The target is a putative lumazine-binding protein from bacterium A37T11.

Target sequence: MKMIVTPLFSAFIIFTSFTASKADGKPSNVSAVNNTLAQYVATVTQGRADHLDQLFSDSFTQRINGSGKANTFNKSQTIGLLKANKNIQQQCTTTFSIVDENNGCSIAKVEMKYPSFTKVDYVTITKDEKGYQVSQVVTTFK

Starting minibinder: MLKIIVKYLENPNDDEIDEIVEEIKERPEDSAVKYYVKQGDGFPPMVISRFGDPYLVLFNGLMYYLKSEEELKEFFRKLFA

This is the structural model for those sequences.
Amino acid sequence: MKMIVTPLFSAFIIFTSFTASKADGKPSNVSAVNNTLAQYVATVTQGRADHLDQLFSDSFTQRINGSGKANTFNKSQTIGLLKANKNIQQQCTTTFSIVDENNGCSIAKVEMKYPSFTKVDYVTITKDEKGYQVSQVVTTFK
Amino acid sequence: MLKIIVKYLENPNDDEIDEIVEEIKERPEDSAVKYYVKQGDGFPPMVISRFGDPYLVLFNGLMYYLKSEEELKEFFRKLFA
């Protein structure tokens, strides 16, 4: 059955199949990591500045590797910048995926394509007493 | 703590642009400035973040990667031309 609405129905099936195929004995862990990653992406691309204290771990760091000197930011500095971007919807093509997982640690790659460059975030999501949080981001540009 | 400075920009000339860029350059490398920039009947926000060498400018939903003070000056000159 190959109809015009197949892309939307396929997207819905992909969500259902993605959830079902990830239910391999630990469905709550997969859902929590994906939810944390989705929240991160919404924050950095759509200006969603809600619950930032819960999204980032207290020990969170971000390293930004620009064209020269690298710089490191802590949780409060990163939250401050994200709040400055509140409600600003960015016009970028965003792709993201989990590229590795091991025992309460997930590594995601988030690519944000803008007209003249791409911003790439390598996002570490870890489980602790507060649940899954973003504990590290390494940002680079291409 | 990241300090956000909020200012309004309305048709700065080239000398005023040079002063704006100098002010941004003199801020700490881990800082940002938020401007409300006159465009037509509105003042859309512009956020300029400095992360070491590059300036990231978020304006009208677009992100600009500007590698130098000179590129930042040129960005402003084109915007207000």

All structures and binding effects described here are computed, and would need experiments to confirm them.

## Step 1: L58I/Y65K

Predicted affinity following L58I/Y65K turns out far lower than for the starting design, our first reference. Binder L58 lies against target N85, I88 and Q90, and binder Y65 against target F117 and F141. The variant has no reliable placement on the target. Trading a ring for a charge beside those phenylalanines may be costly, but either substitution could be responsible.

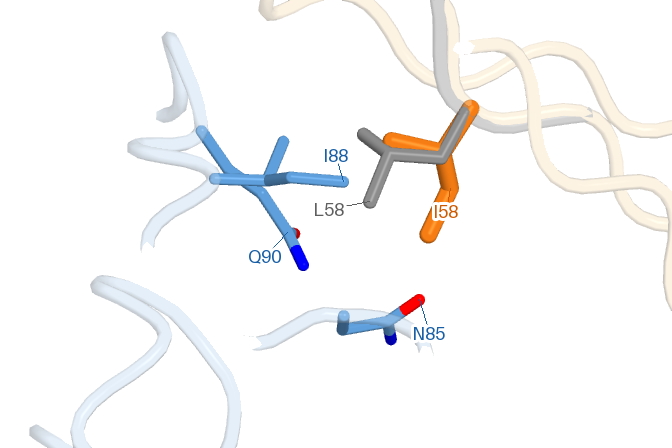
L58I overlaid on the reference pose near target N85, I88 and Q90, with the old side chain gray, the new one orange and target residues blue. Each close-up shows one of several predicted models, with close polar atoms joined by dashes; some don't hold up in repeat predictions, and the text doesn't count them.

## Step 2: Y64A

With Y64A, the binder is predicted to bind far more weakly than the reference. Y64 only grazes target F117, yet without its ring no dependable complex emerges. So faint a contact does not explain the loss; the tyrosine may instead support the binder's own fold.

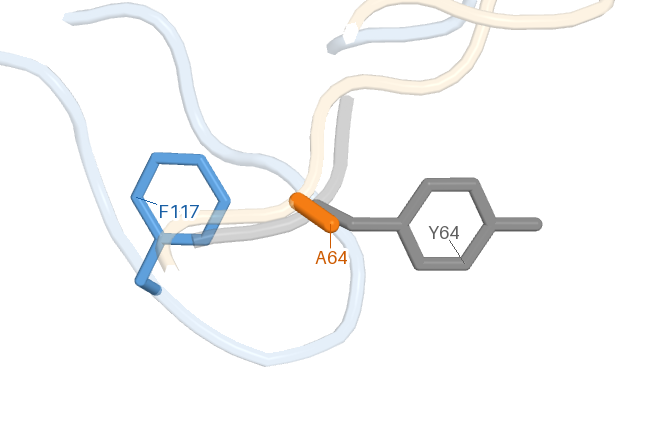
Y64A beside target F117.

## Step 3: L62F

In the L62F variant, modelled binding is about as strong as in the reference. Both side chains rest against target Q91 and P115, suggesting room for a ring but no reward for it. The reference keeps leucine.

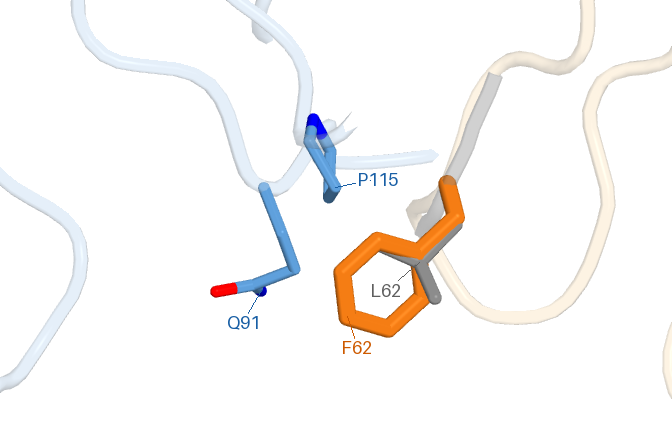
L62F with target Q91 and P115.

## Step 4: G52H/L62F

G52H/L62F is expected to impair binding severely. Binder G52 sits in a loop that brushes target N71, and the variant cannot be placed with confidence. Since L62F alone is neutral, suspicion falls on the histidine, which may not suit a backbone shape that glycine allows.

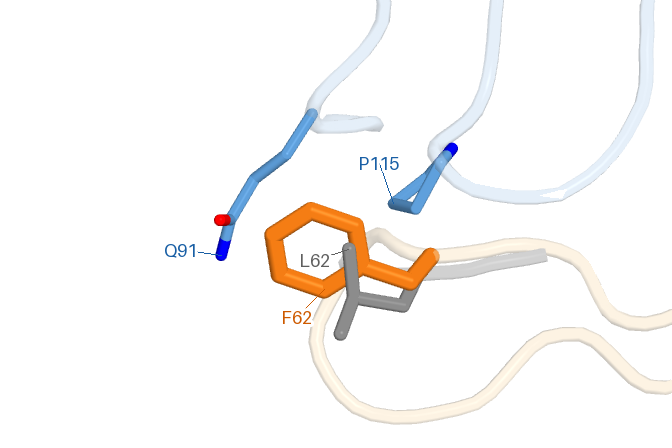
L62F from the double variant, overlaid on the reference pose near target Q91 and P115.

## Step 5: F51M/Y65L

The F51M/Y65L variant's affinity is estimated to be close to that of the reference, which stays. Binder F51 meets target I64, F73 and L81, whereas methionine keeps only I64. Binder L65 retains the tyrosine's contacts with target F117 and F141, and binder L56 now reaches F117 too. Both sites seem to accept other hydrophobic side chains.

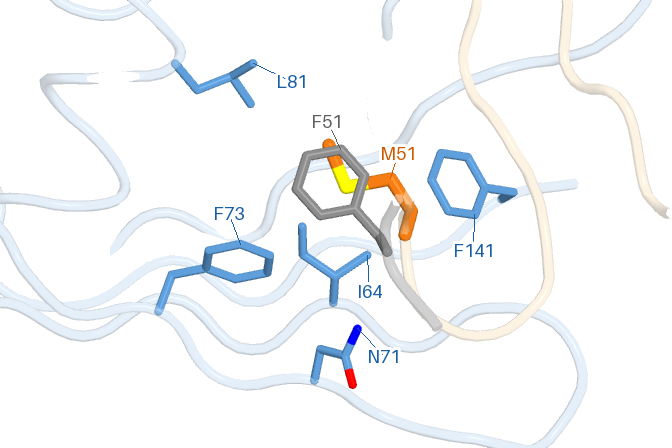
F51M among target I64, F73 and L81.

## Step 6: V47A

Our model suggests that V47A greatly hinders recognition of the target. V47, on the binder's third strand, presses against A84 in a target helix, and the alanine variant finds no convincing binding position. With so small a partner, valine's extra reach is probably needed to fill the gap.

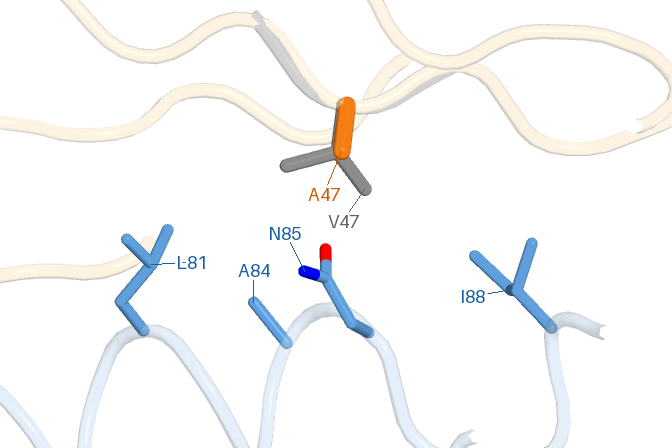
V47A overlaid on the reference pose near target L81, A84, N85 and I88.

## Step 7: L2I/E29D

Computed affinity following L2I/E29D is essentially unchanged, and neither substitution is kept. In the binder's N-terminal loop, isoleucine stays on target L81 but exchanges G80 for F73 and Q77. Binder D29, though shorter than glutamate, preserves the salt bridge to target K69. Each substitution conserves the local chemistry, which may explain the tie.

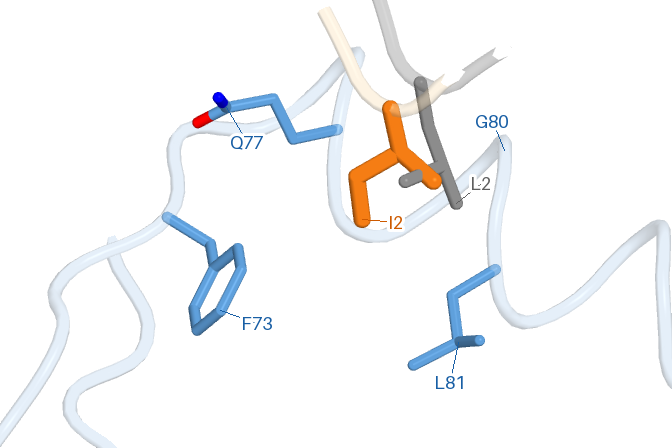
L2I with target F73, Q77, G80 and L81.

## Step 8: D30V/F51L

With D30V/F51L, the binder is predicted to bind more strongly, and it becomes the reference. On the second strand, D30 touches target F73 and hydrogen-bonds to Q77, while valine makes no lasting contact. Binder L51 keeps the phenylalanine's partners, target I64, F73 and L81. Elsewhere, binder S49 gains target L81 and binder L62 loses target P115.

These contacts do not readily explain the gain. Removing a charge beside a hydrophobic patch may help, as may the fit of leucine, but the effects cannot be separated.

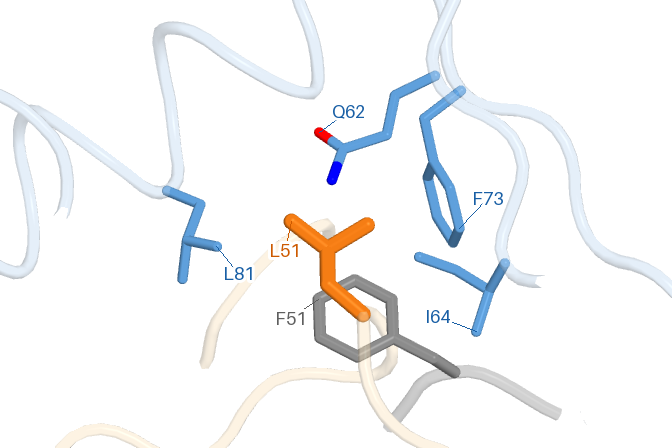
F51L among target Q62, I64, F73 and L81.

## Step 9: G61Y

In the G61Y variant, modelled binding is far weaker than in the new reference. The tyrosine keeps this loop position's backbone hydrogen bond to target Q91 and adds packing against it. However, binder N60 loses its hydrogen bond to Q91, binder L62 comes off that residue, and binder S49 leaves target L81. The ring seems to gain contact at its neighbours' expense.

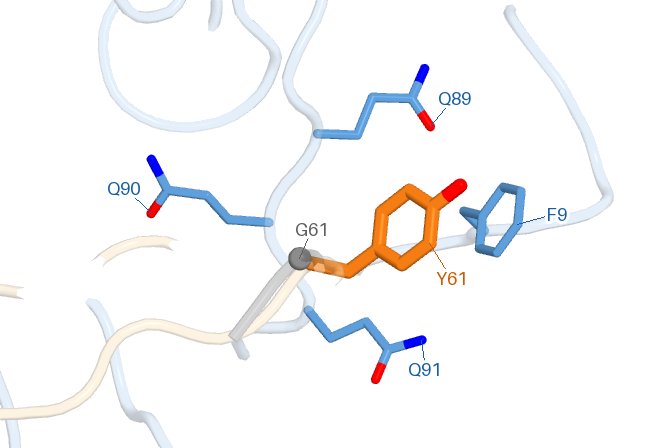
G61Y near target Q89, Q90 and Q91.

## Step 10: Y64L/Y65F

Y64L/Y65F is expected to weaken binding sharply. These fifth-strand tyrosines lie by target F117, with Y65 also covering F141, and the variant yields no trustworthy complex. Position 65 accepts leucine in step 5, whereas position 64 rejects alanine in step 2, so losing Y64 is the likelier cause, though it is not isolated here.

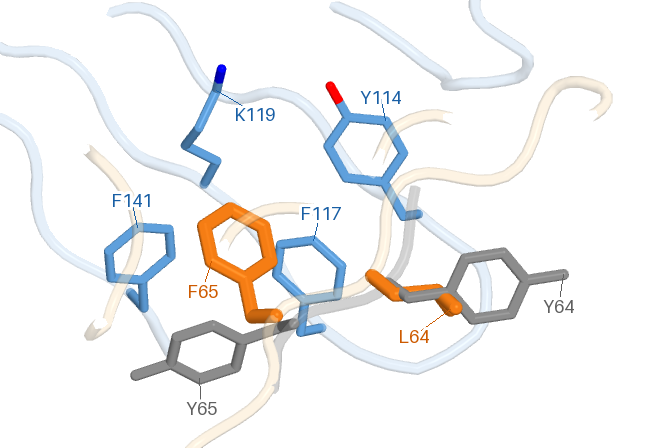
Y64L/Y65F overlaid on the reference pose near target Y114, F117, K119 and F141.

## Step 11: A32D/L56Y

The A32D/L56Y variant's affinity is estimated to be far below that of the reference. Binder A32 rests on target L81, and binder L56 on target F117 and F141; the variant's placement is too uncertain to read. Burying an aspartate against leucine could be costly, as could crowding the phenylalanines with tyrosine.

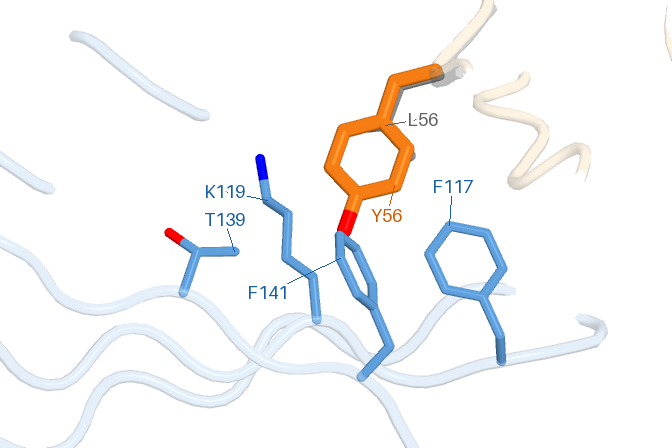
L56Y overlaid on the reference pose near target F117, K119, T139 and F141.

## Step 12: G52L

Our model suggests that G52L strongly hinders recognition of the target. The glycine only skims target I64, whereas leucine settles against I64, G66 and F141, so lost contact is not the explanation. Together with step 4, this suggests that the loop needs glycine's small size or backbone freedom.

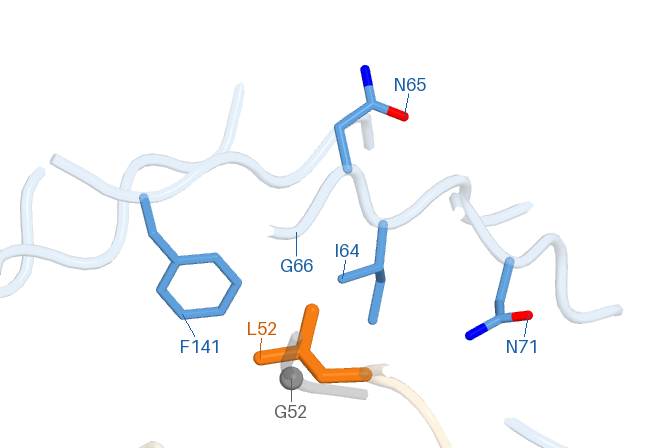
G52L among target I64, G66 and F141.

## Step 13: P54I

Predicted affinity following P54I turns out higher, making this variant the reference. The proline, on the fourth strand, has no persistent partner, but isoleucine reaches target F141. Binder V30 also gains target F73 and Q77, and binder D53 gains target K69, while binder S49 loses target L81. Covering the F141 ring plausibly helps, and isoleucine generally suits a strand better than proline.

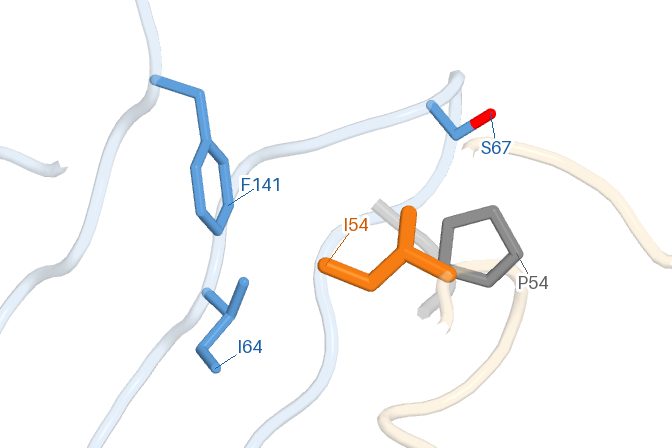
P54I with target I64, S67 and F141.

## Step 14: A32I/L51N

With A32I/L51N, the binder is predicted to bind about as strongly as the reference, which is retained. Binder A32 now only brushes target L81 and A84, while isoleucine leans on F73 and L81. Binder N51 keeps target I64 and F73, gives up L81, and meets N71, hydrogen-bonding to its backbone. That bond and the larger residue at 32 may offset the loss of leucine.

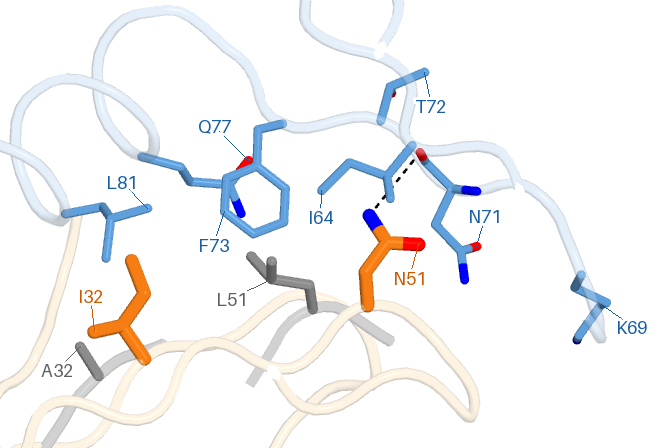
A32I/L51N near target I64, N71, F73 and L81.

## Step 15: M1D/M63Q

In the M1D/M63Q variant, modelled binding is stronger than in the reference, and both substitutions carry forward. Binder residue 1 hardly meets target S76 in either form. On the fifth strand, Q63 keeps methionine's packing against target Y114 and F117 and adds hydrogen bonds to Q90 and Y114. An amide of similar length that satisfies these polar groups is a plausible source of the gain, although M1D may contribute.

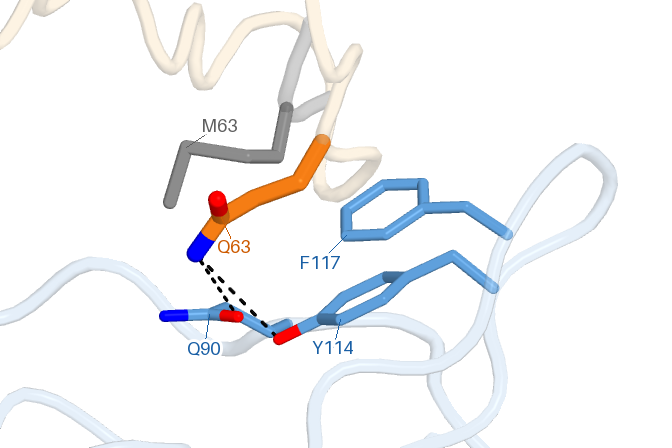
M63Q with target Q90, Y114 and F117.

## Step 16: E29K/K67E

E29K/K67E is expected to make little difference to binding, so the reference stands. Binder E29 by now just grazes target N71, and lysine finds no stable partner. Binder position 67 hydrogen-bonds to target S67 before and after, and binder D53 gains a salt bridge to target K69. These loop positions appear to tolerate charge reversal, at least together.

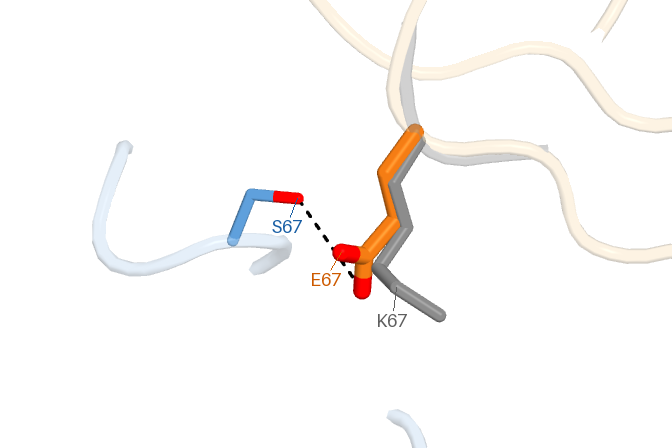
K67E beside target S67.

## Step 17: Q63K

The Q63K variant's affinity is estimated to be much lower than that of the reference. Lysine loses the hydrogen bonds to target Q90 and Y114 and the packing on Y114 and F117. The binder shifts, leaving K63 in only glancing contact with target N85 and Q90. A site that accepts methionine and glutamine apparently accommodates a positive charge poorly.

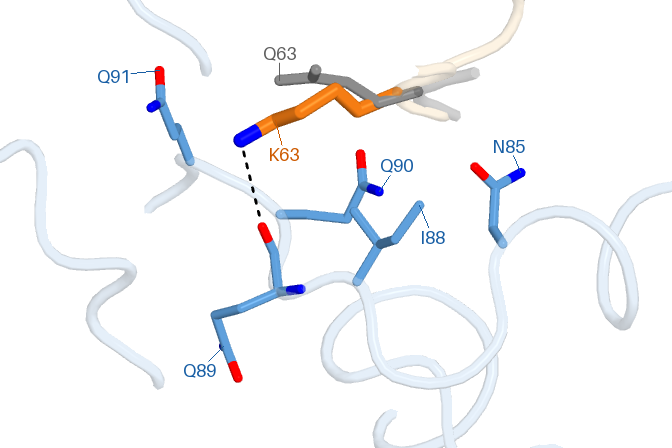
Q63K near target N85, I88 and Q90, with the reference binder overlaid on the new pose.

## Step 18: L2F/V47A

Our model suggests that L2F/V47A greatly hinders recognition of the target. Binder F2 keeps target G80 and L81 and adds Q77, while binder I4 gains target K83 and binder K34 bonds to the backbone of target K86. Binder A47, however, scarcely reaches target A84, N85 and I88. Given step 6, losing the valine is the probable cause.

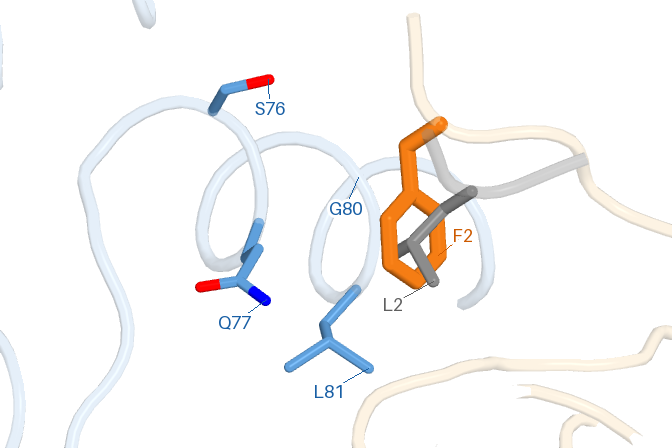
L2F with target S76, Q77, G80 and L81.

## What the target favors

The best design is the reference from step 15. It carries M1D/D30V/F51L/P54I/M63Q and is predicted to bind far better than the start, with a confidently modelled interface.

Final sequence: DLKIIVKYLENPNDDEIDEIVEEIKERPEVSAVKYYVKQGDGFPPMVISRLGDIYLVLFNGLQYYLKSEEELKEFFRKLFA

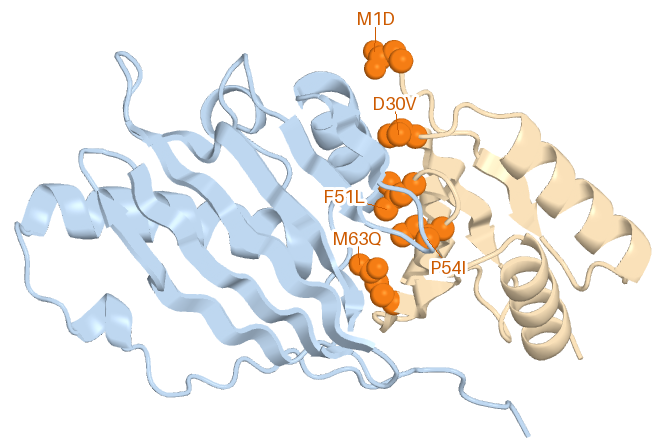
The final complex, with the target pale blue, the binder pale orange and side chains that differ from the start as orange spheres.

The predictions favor hydrophobic cover over the target's helix and neighbouring strands. Binder L2, V30 and L51 gather around target L81, with V30 and L51 also on F73. Binder I4 and V47 meet target A84, and binder L58 lies along target N85, I88 and Q90. Binder I54, L56 and Y65 cover target F141, while position 62 takes leucine or phenylalanine against target Q91 and P115.

Polar groups are favored where they have partners: glutamine at binder 63 for target Q90 and Y114, binder K34 for the backbone of target A84, and the backbone of binder G61 for target Q91.

The predictions argue against shrinking binder V47, replacing Y64, putting lysine at 63, or adding bulk at G52 and G61, even when the larger side chain touches more of the target.